Client: How does a helical binder grip a patch that mixes greasy and aromatic side chains with amides and charges of both signs? My target is the HTH-type transcriptional regulator SarZ, from unclassified Betaproteobacteria, and my binder is a 90-residue miniprotein.

Target sequence: MLDHQLCFAIYSANNSVVRVYQRELKKLGITYTQYLVLLVLWQIHEAPVKYIANRLKLDPGSLSPVLKRMQNSNLICKCRKKEDERSVIVKLTTRSIELEPAIAKIQEKVSCYTGLSNKEYESLRNSVMELLENLDQQNKLRRVA

Starting binder: SKYDELKEYIKRLAKRKGLPPRIQRILAEELSAFKNFLEDDEDEYSYSEAVRFLEILLKNFFAYQRKEYPSEALDRFEKKVMEEIRREFQ

Predicted structure:
């Protein structure tokens, strides 16, 4: 039965989460993937493209067009290190830093939509992260052979 | 590895200094993400460049945390961590 499959539960829950966030983020002119990039950068302000890609579990080629659009929207800037060929550092702009309070309100709003208490929310997040860690370990073991 | 030893040292120091559990967890997550970054493509970054990025990452991380949790314990913790990085890797 499809409804009994963990893989379908995760797939459908993710689709619903993305749809809810996209509706709210649209008001700020930001896509869901751009929001994820901002989440990586708010605490560290700047990072190499490969660091951001690794954090988001995206290949750098998939991330490149997202970052280009973010740069055109003045959400980030790109700085190339001297002489080094492809050492590109992505930094937050003032606009992105100033968006943090508005996005925090969106996060709170979406949290309310879930109907979960704070404790239930944290418990679910921990379970999903544990699953991710276990599966990532399996994928790494296959590649090392 | 040398980084694994540093990572565990930083985590133990954070616990010993009594940093808030939230900050300890987020710090551990950043240190683990940095390890994955190091292992994924060493050809793009020299060892010294990677260490310099780690210093920038941690400096910015602690600056961000101070916005909501200013404390002398955080300041002393950051200073000790930066000293250890310089001593062991530079």
């Amino acid at each position: 039965m499809l409804d009994h499959q963990l893989c379908f539960a995760i797939y459908s829950a993710n689709n619903s989460v993305v749809r809810v966030y996209q509706r709210e983020l649209k008001k700020l002119g930001i896509t869901y993937t751009q929001y994820l990039v901002l989440l990586v950068l708010w605490q560290i302000h700047e990072a190499p493209v490969k660091y951001i890609a690794n954090r988001l579990k995206l290949d750098p080629g998939s991330l490149s067009p997202v970052l280009k659009r973010m740069q055109n929207s003045n959400l980030i800037c790109k700085c190339r290190k001297k002489e080094d060929e492809r050492s590109v550092i992505v930094k937050l702009t003032t606009r992105s830093i100033e968006l943090e309070p508005a996005i925090a309100k969106i996060q709170e709003k979406v949290s309310c939509y879930t109907g979960l208490s704070n404790k239930e929310y944290e418990s679910l997040r921990n379970s999903v992260m544990e699953l991710l860690e276990n599966l990532d370990q399996q994928n790494k073991l296959r590649r090392v052979a | 590895s040398k980084y694994d030893e540093l990572k565990e040292y930083i985590k133990r120091l954070a616990k010993r200094k009594g940093l808030p559990p939230r900050i300890q967890r987020i710090l551990a997550e950043e240190l683990s993400a940095f390890k994955n970054f190091l292992e994924d493509d060493e050809d793009e970054y020299s060892y010294s460049e990677a260490v310099r990025f780690l210093e920038i990452l941690l400096k910015n991380f602690f600056a961000y945390q101070r916005k909501e949790y200013p404390s002398e314990a955080l300041d002393r913790f950051e200073k000790k961590v930066m000293e250890e990085i310089r001593r062991e890797f530079q």

Consultant: It has to cover the nonpolar surfaces without stranding polar groups. Initially, the binder's helix 2 lies against target K50, Y51 and R55, while helix 3 follows target W42 through P48 and reaches E100. Every structure and binding outcome here is computed, not measured.

Client: With the starting binder as the baseline, give me a call on E30D with N60D: keep, cut or indifferent?

Consultant: Cut; predicted binding worsens sharply, with no reliable pose. Binder E30, on helix 2, hydrogen-bonds to target Y51 and pairs with R55. Binder N60, on helix 3, hydrogen-bonds to the target's I44 backbone. Aspartate shortens the first side chain and strips the second of its hydrogen-bond donor, so either could be responsible.

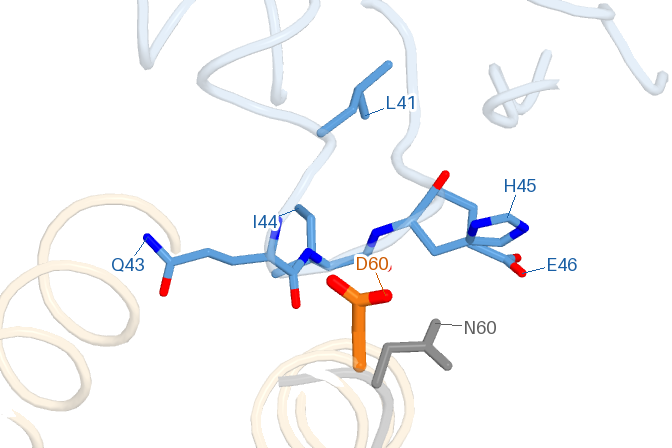
N60D overlaid on the baseline pose near target I44, H45 and E46, with the old side chain gray, the new one orange and target residues blue. Throughout, dashed lines are the polar contacts of just the one model drawn; the discussion ignores those that don't recur across predictions.

Client: Is binding worse or better with I56F?

Consultant: Far worse, by prediction. Binder I56, on helix 3, rests against target E46. The mutant has no dependable pose, which suggests that a bulky ring fits poorly where the compact branched chain sits.

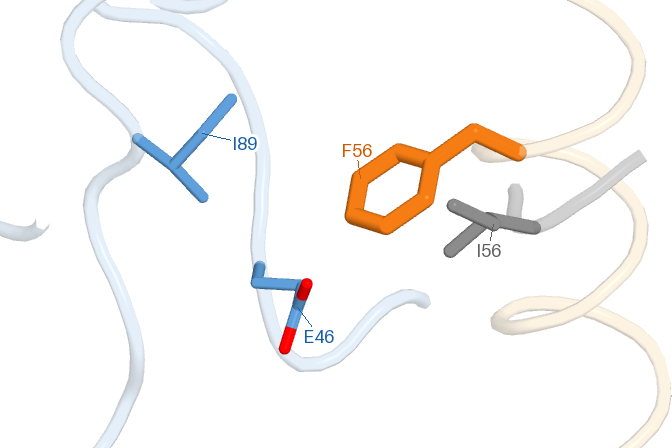
I56F with target E46 and I89.

Client: If A33Q went in, would the complex be more or less stable?

Consultant: Much less stable, as modelled. Binder A33, on helix 2, sets its methyl against target R55. With glutamine the binding arrangement becomes uncertain, perhaps because the longer side chain holds the helix away.

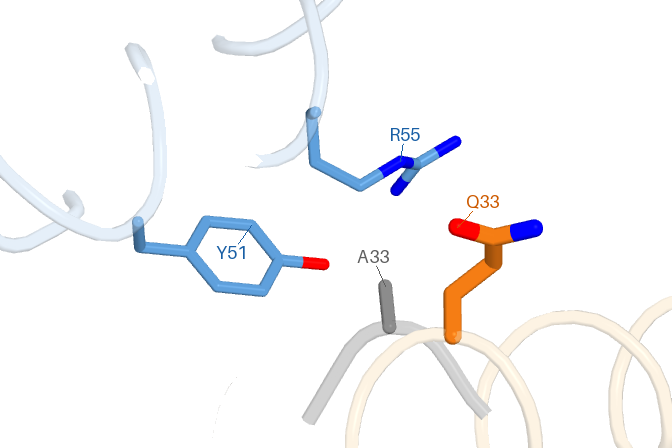
A33Q with target Y51 and R55.

Client: Would A33F with N60L disrupt binding?

Consultant: Yes, severe disruption is predicted, and no clear pose emerges. Phenylalanine adds bulk beside target R55, while leucine cannot hydrogen-bond to the target's I44 backbone. Crowding at binder position 33 would fit the glutamine result, but this pair doesn't isolate it.

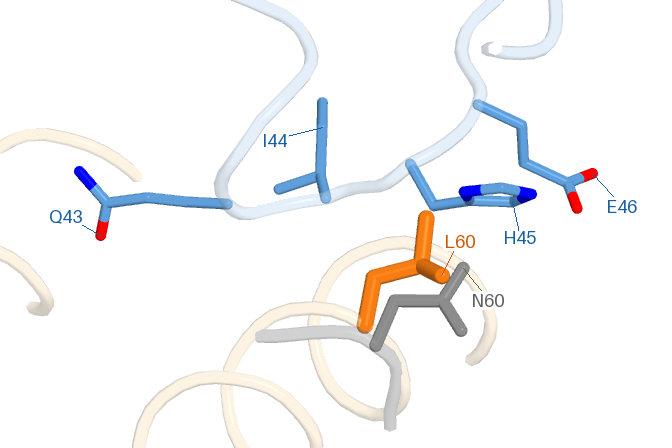
N60L overlaid on the baseline pose near target I44, H45 and E46.

Client: Is the L57A, F61V mutant an improvement or a regression?

Consultant: A large predicted regression, without a trustworthy pose. On helix 3, binder L57 covers target I44 and Y51, and F61 makes a backbone-to-backbone hydrogen bond with target Q43. Valine retains that backbone, but both replacements remove nonpolar bulk, which may undermine the helix's seating.

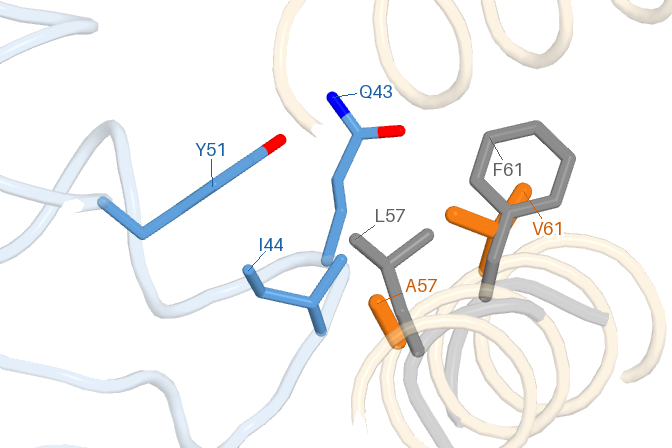
L57A and F61V overlaid on the baseline pose near target Q43, I44 and Y51.

Client: Keep or cut F34I with E49D?

Consultant: Cut; computed binding falls steeply and the pose is unresolved. Binder F34, on helix 2, only grazes target Y51, and E49, on helix 3, has no consistent partner. The contacts don't explain this loss.

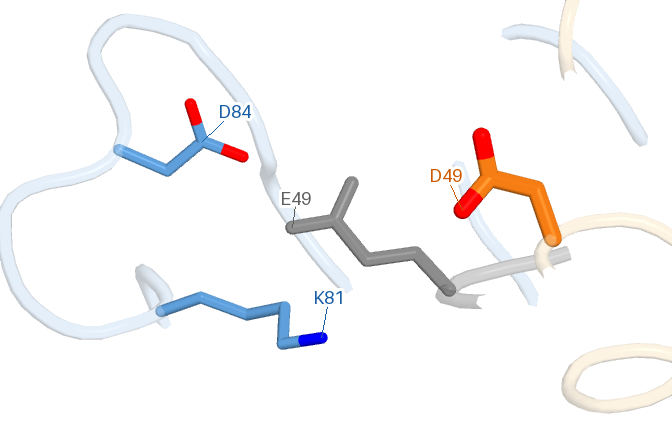
E49D overlaid on the baseline pose near target K81 and D84.

Client: Worse or better with Y45F and I56F together?

Consultant: Much worse in the prediction, with no settled pose. Binder Y45, on helix 3, lies against target P48, and phenylalanine removes just its hydroxyl. I56F alone already does comparable damage, so we learn little about Y45F.

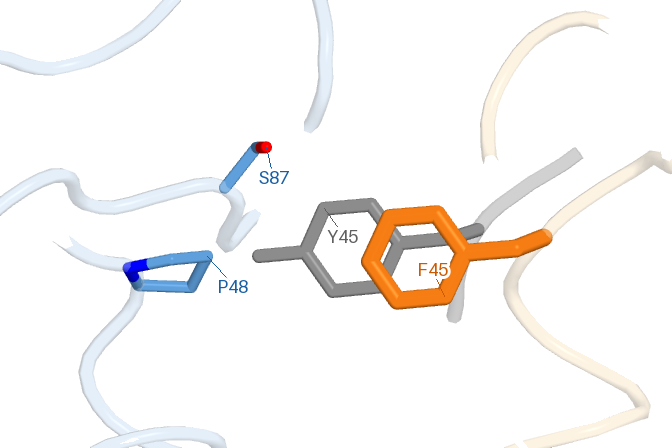
Y45F overlaid on the baseline pose near target P48 and S87.

Client: Would F53Q with N60T make the complex more or less stable?

Consultant: Far less stable, computationally, and the binder's placement is uncertain. Binder F53, on helix 3, covers target A47, P48 and Y51, a nonpolar surface that probably suits a ring better than an amide. Threonine may also fall short of the target's I44 backbone. The two effects can't be separated.

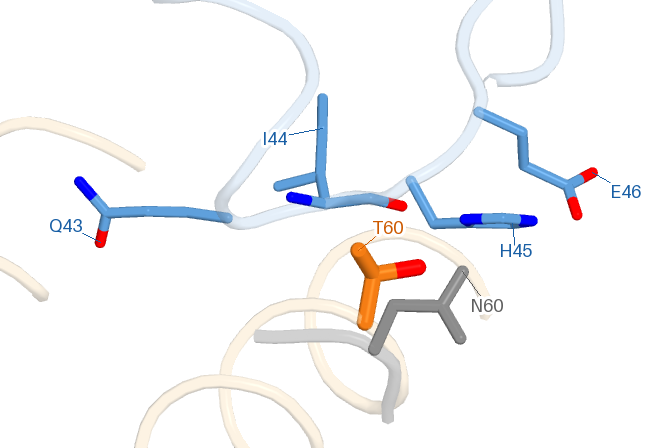
N60T overlaid on the baseline pose near target I44, H45 and E46.

Client: Would D41N disrupt binding?

Consultant: No, it is predicted to enhance binding, and it joins the baseline. This binder loop position only brushes target K50, before and after, while binder L57 loses contact with target Y51. The contacts don't explain the gain; removing a charge from the acidic loop might ease repulsion within the binder.

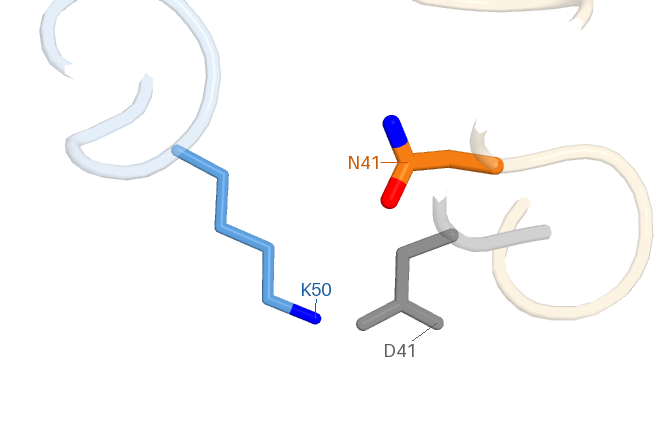
D41N with target K50.

Client: Is Q65S an improvement or a regression over that baseline?

Consultant: A major regression, as computed. Binder Q65, on helix 3, hydrogen-bonds to target Q43, and the mutant lacks a credible pose. Serine is polar too, but probably too short to bridge the gap.

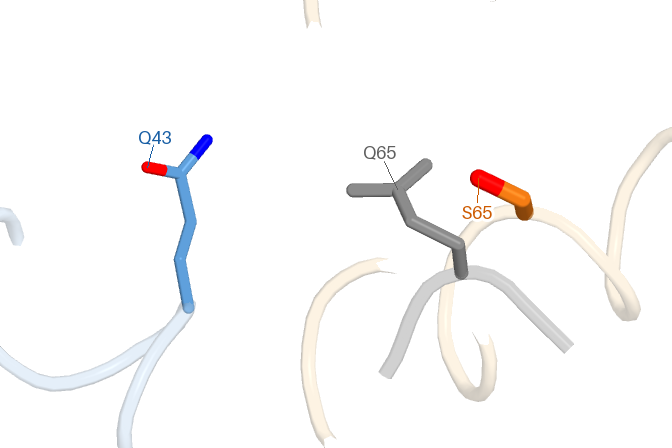
Q65S with target Q43.

Client: What's your call on F34Q with L57F?

Consultant: Cut; predicted binding is far worse. Binder Q34 now leans on target Y51, which F34 hardly reaches, and F57 contacts target I44 as leucine does. Those contacts don't account for the drop, though the replacements might disturb packing between the binder's helices.

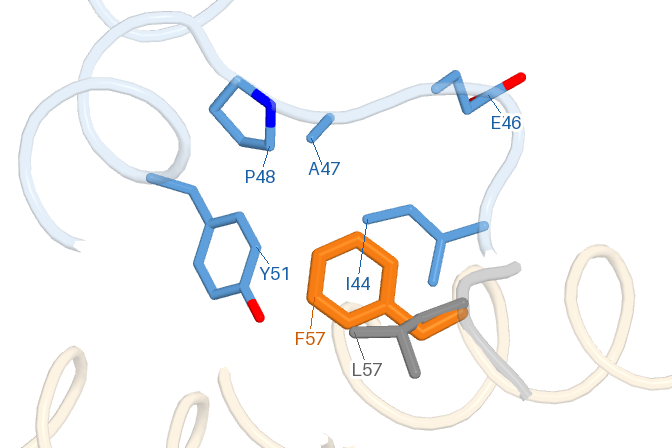
L57F with target I44, P48 and Y51.

Client: Is binding worse or better with E30Y and F61R?

Consultant: Predicted to be far worse, with no reliable pose. Binder E30 touches target I44, hydrogen-bonds to Y51 and forms a salt bridge with R55, which neutral tyrosine cannot reproduce. Arginine puts a charge where binder F61 lies against target Q43. Either could hurt.

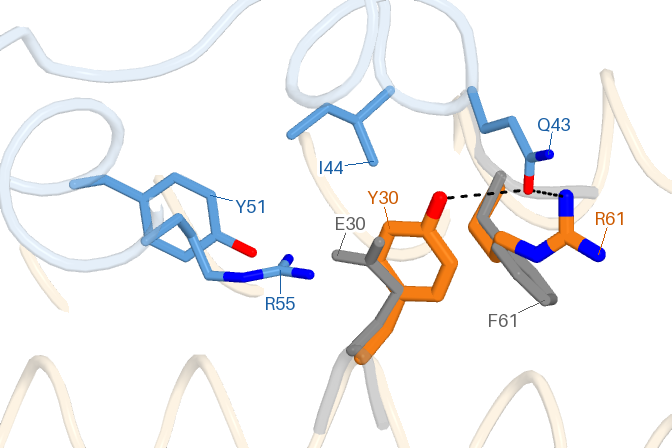
E30Y and F61R with target Q43, I44, Y51 and R55.

Client: More or less stable with A50L and Y64K?

Consultant: Much less stable in the model, with an uncertain pose. Both sit on helix 3. Binder A50 has no lasting target contact, whereas Y64 rests on target W42, Q43 and E100 and hydrogen-bonds to E100. One replacement adds bulk and the other trades a ring for a charge; this mutant can't show which matters.

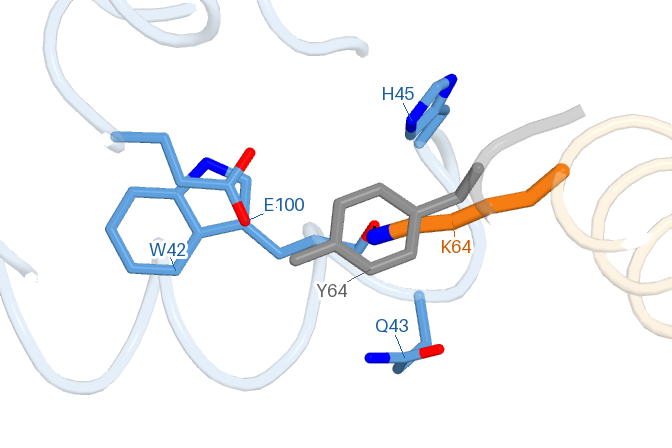
Y64K with target W42, Q43 and E100.

Client: Would A33G with Y45E disrupt binding?

Consultant: No, predicted binding improves, and both enter the baseline. Binder A33 presses on target Y51 and R55, while glycine only skims them and N54. Binder Y45 by now just grazes target P48, R86 and S87, and glutamate finds no steady partner. Binder E30 loses its hydrogen bond to target Y51, and binder E44 its salt bridge with target K50. Relief of crowding would fit the poor showing of larger residues at position 33, but neither replacement is isolated.

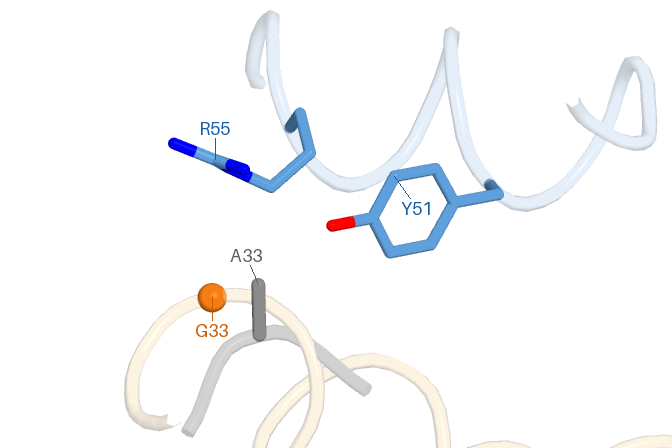
A33G with target Y51 and R55.

Client: Is D40N with N41F an improvement or a regression?

Consultant: A regression, by prediction. In the current baseline, binder D40, on helix 2, hydrogen-bonds to target N54, and N41 to target K50. In the mutant, N40 scarcely reaches N54 and F41 has no regular contact. Losing these polar links plausibly explains the decline.

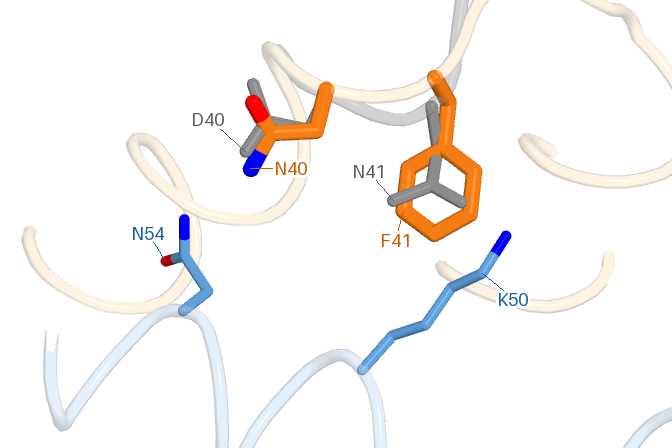
D40N and N41F with target K50 and N54.

Client: Keep or cut E30D with N36H?

Consultant: Cut; modelled binding worsens greatly and no pose is dependable. Binder N36, on helix 2, only brushes target N54, while E30 still pairs with target R55. Aspartate may be too short for that bridge, although E30D again comes with a second replacement.

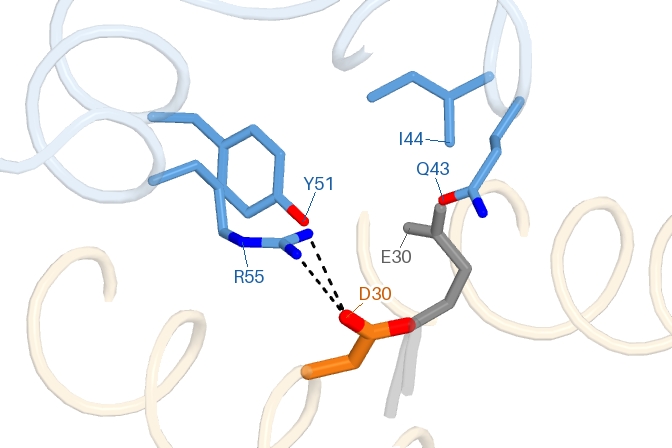
E30D with target I44, Y51 and R55.

Client: Worse or better with D40P and F61G?

Consultant: Far worse, as predicted, with the pose unresolved. Binder D40 hydrogen-bonds to target N54, and the F61 backbone to target Q43. Proline removes the former's carboxylate and can distort a helix, while glycine loosens one, so either may unsettle the binding face.

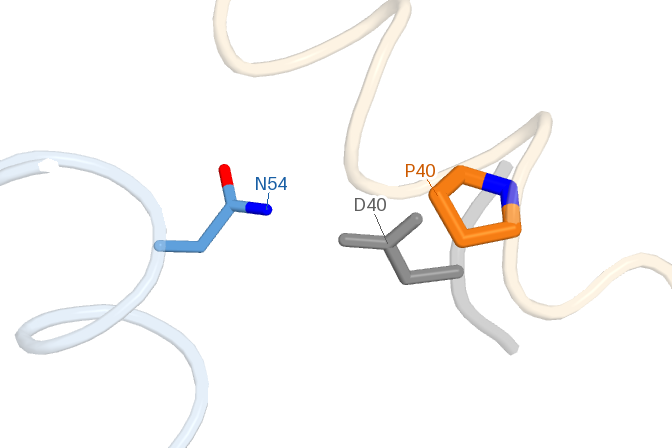
D40P overlaid on the baseline pose near target N54.

Client: If L57M and Y64K went in, would the complex be more or less stable?

Consultant: More stable, by prediction, so both join the baseline. Binder M57 keeps leucine's contact with target I44 but not Y51. K64 still lies along target W42 and Q43, adds a hydrogen bond to the W42 backbone, and replaces tyrosine's hydrogen bond to target E100 with a salt bridge. Binder I26 also gains contact with target Q43, and binder E30 with Q43 and I44.

Lysine seems well suited, offering a nonpolar stem and a charged tip, though it shares the credit with methionine. This also casts suspicion on A50L in the earlier pairing, but the baselines differ.

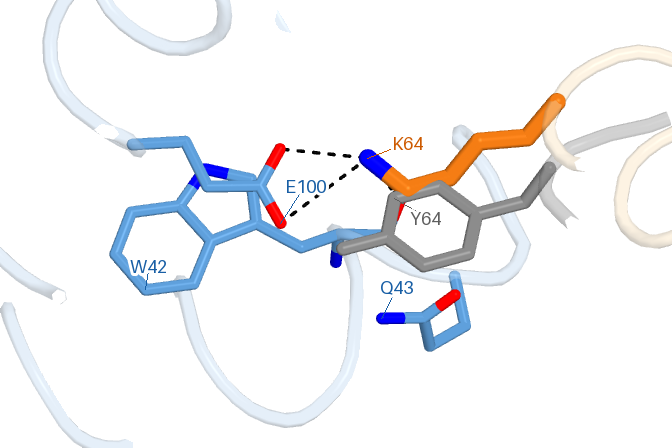
Y64K with target W42, Q43 and E100.

Client: Would Y47Q disrupt binding?

Consultant: No, predicted binding looks about the same, and the baseline stays. Neither residue at this helix 3 position steadily touches the target. Binder E30 loses its contact with target Q43, at little apparent cost.

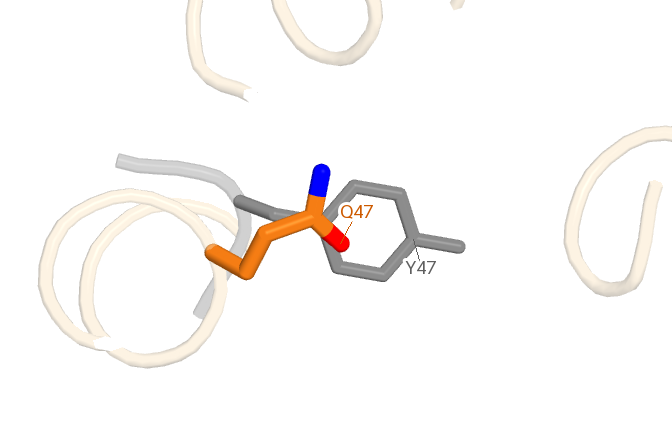
Y47Q, with no target residue close enough to be drawn.

Client: Which design is best overall?

Consultant: The one carrying A33G, D41N, Y45E, L57M and Y64K. It is predicted to bind far better than the starting binder, with a confidently modelled interface.

Final binder: SKYDELKEYIKRLAKRKGLPPRIQRILAEELSGFKNFLEDNEDEESYSEAVRFLEIMLKNFFAKQRKEYPSEALDRFEKKVMEEIRREFQ

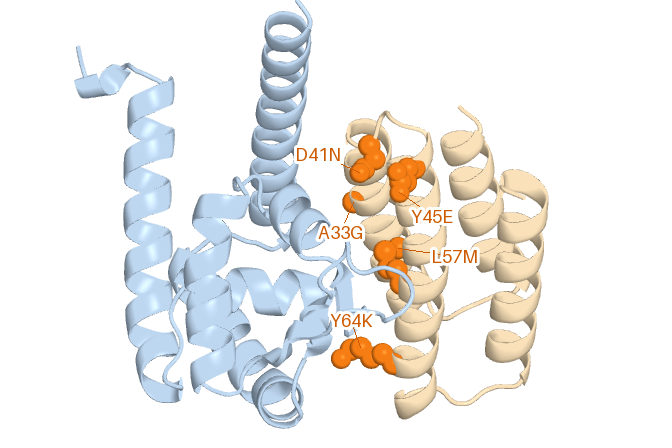
The whole final complex, target pale blue and binder pale orange, with side chains that differ from the start as orange spheres.

Client: So what does this target want from a binder?

Consultant: The predictions favor a nonpolar center with polar partners around it. Binder F37 and F53 supply rings against target Y51, with F53 also covering A47 and P48. Aliphatic chains at binder 56 and 57 meet target E46 and I44, and binder I26 meets target Q43.

Around that center, the favored design has long polar side chains: binder E30 for target R55, K64 for target W42 and E100, and Q65 for target Q43. Binder N60 hydrogen-bonds to the target's I44 backbone and E46, D40 engages target N54 and K140, and N41 and E49 meet target K50. Binder position 33 appears best kept tiny.

The clearest things to avoid, each shown by a single replacement, are phenylalanine at binder 56, glutamine at 33 and serine at 65. Replacing binder E30, F53, N60 or F61 also looks risky, although that evidence comes only from paired replacements.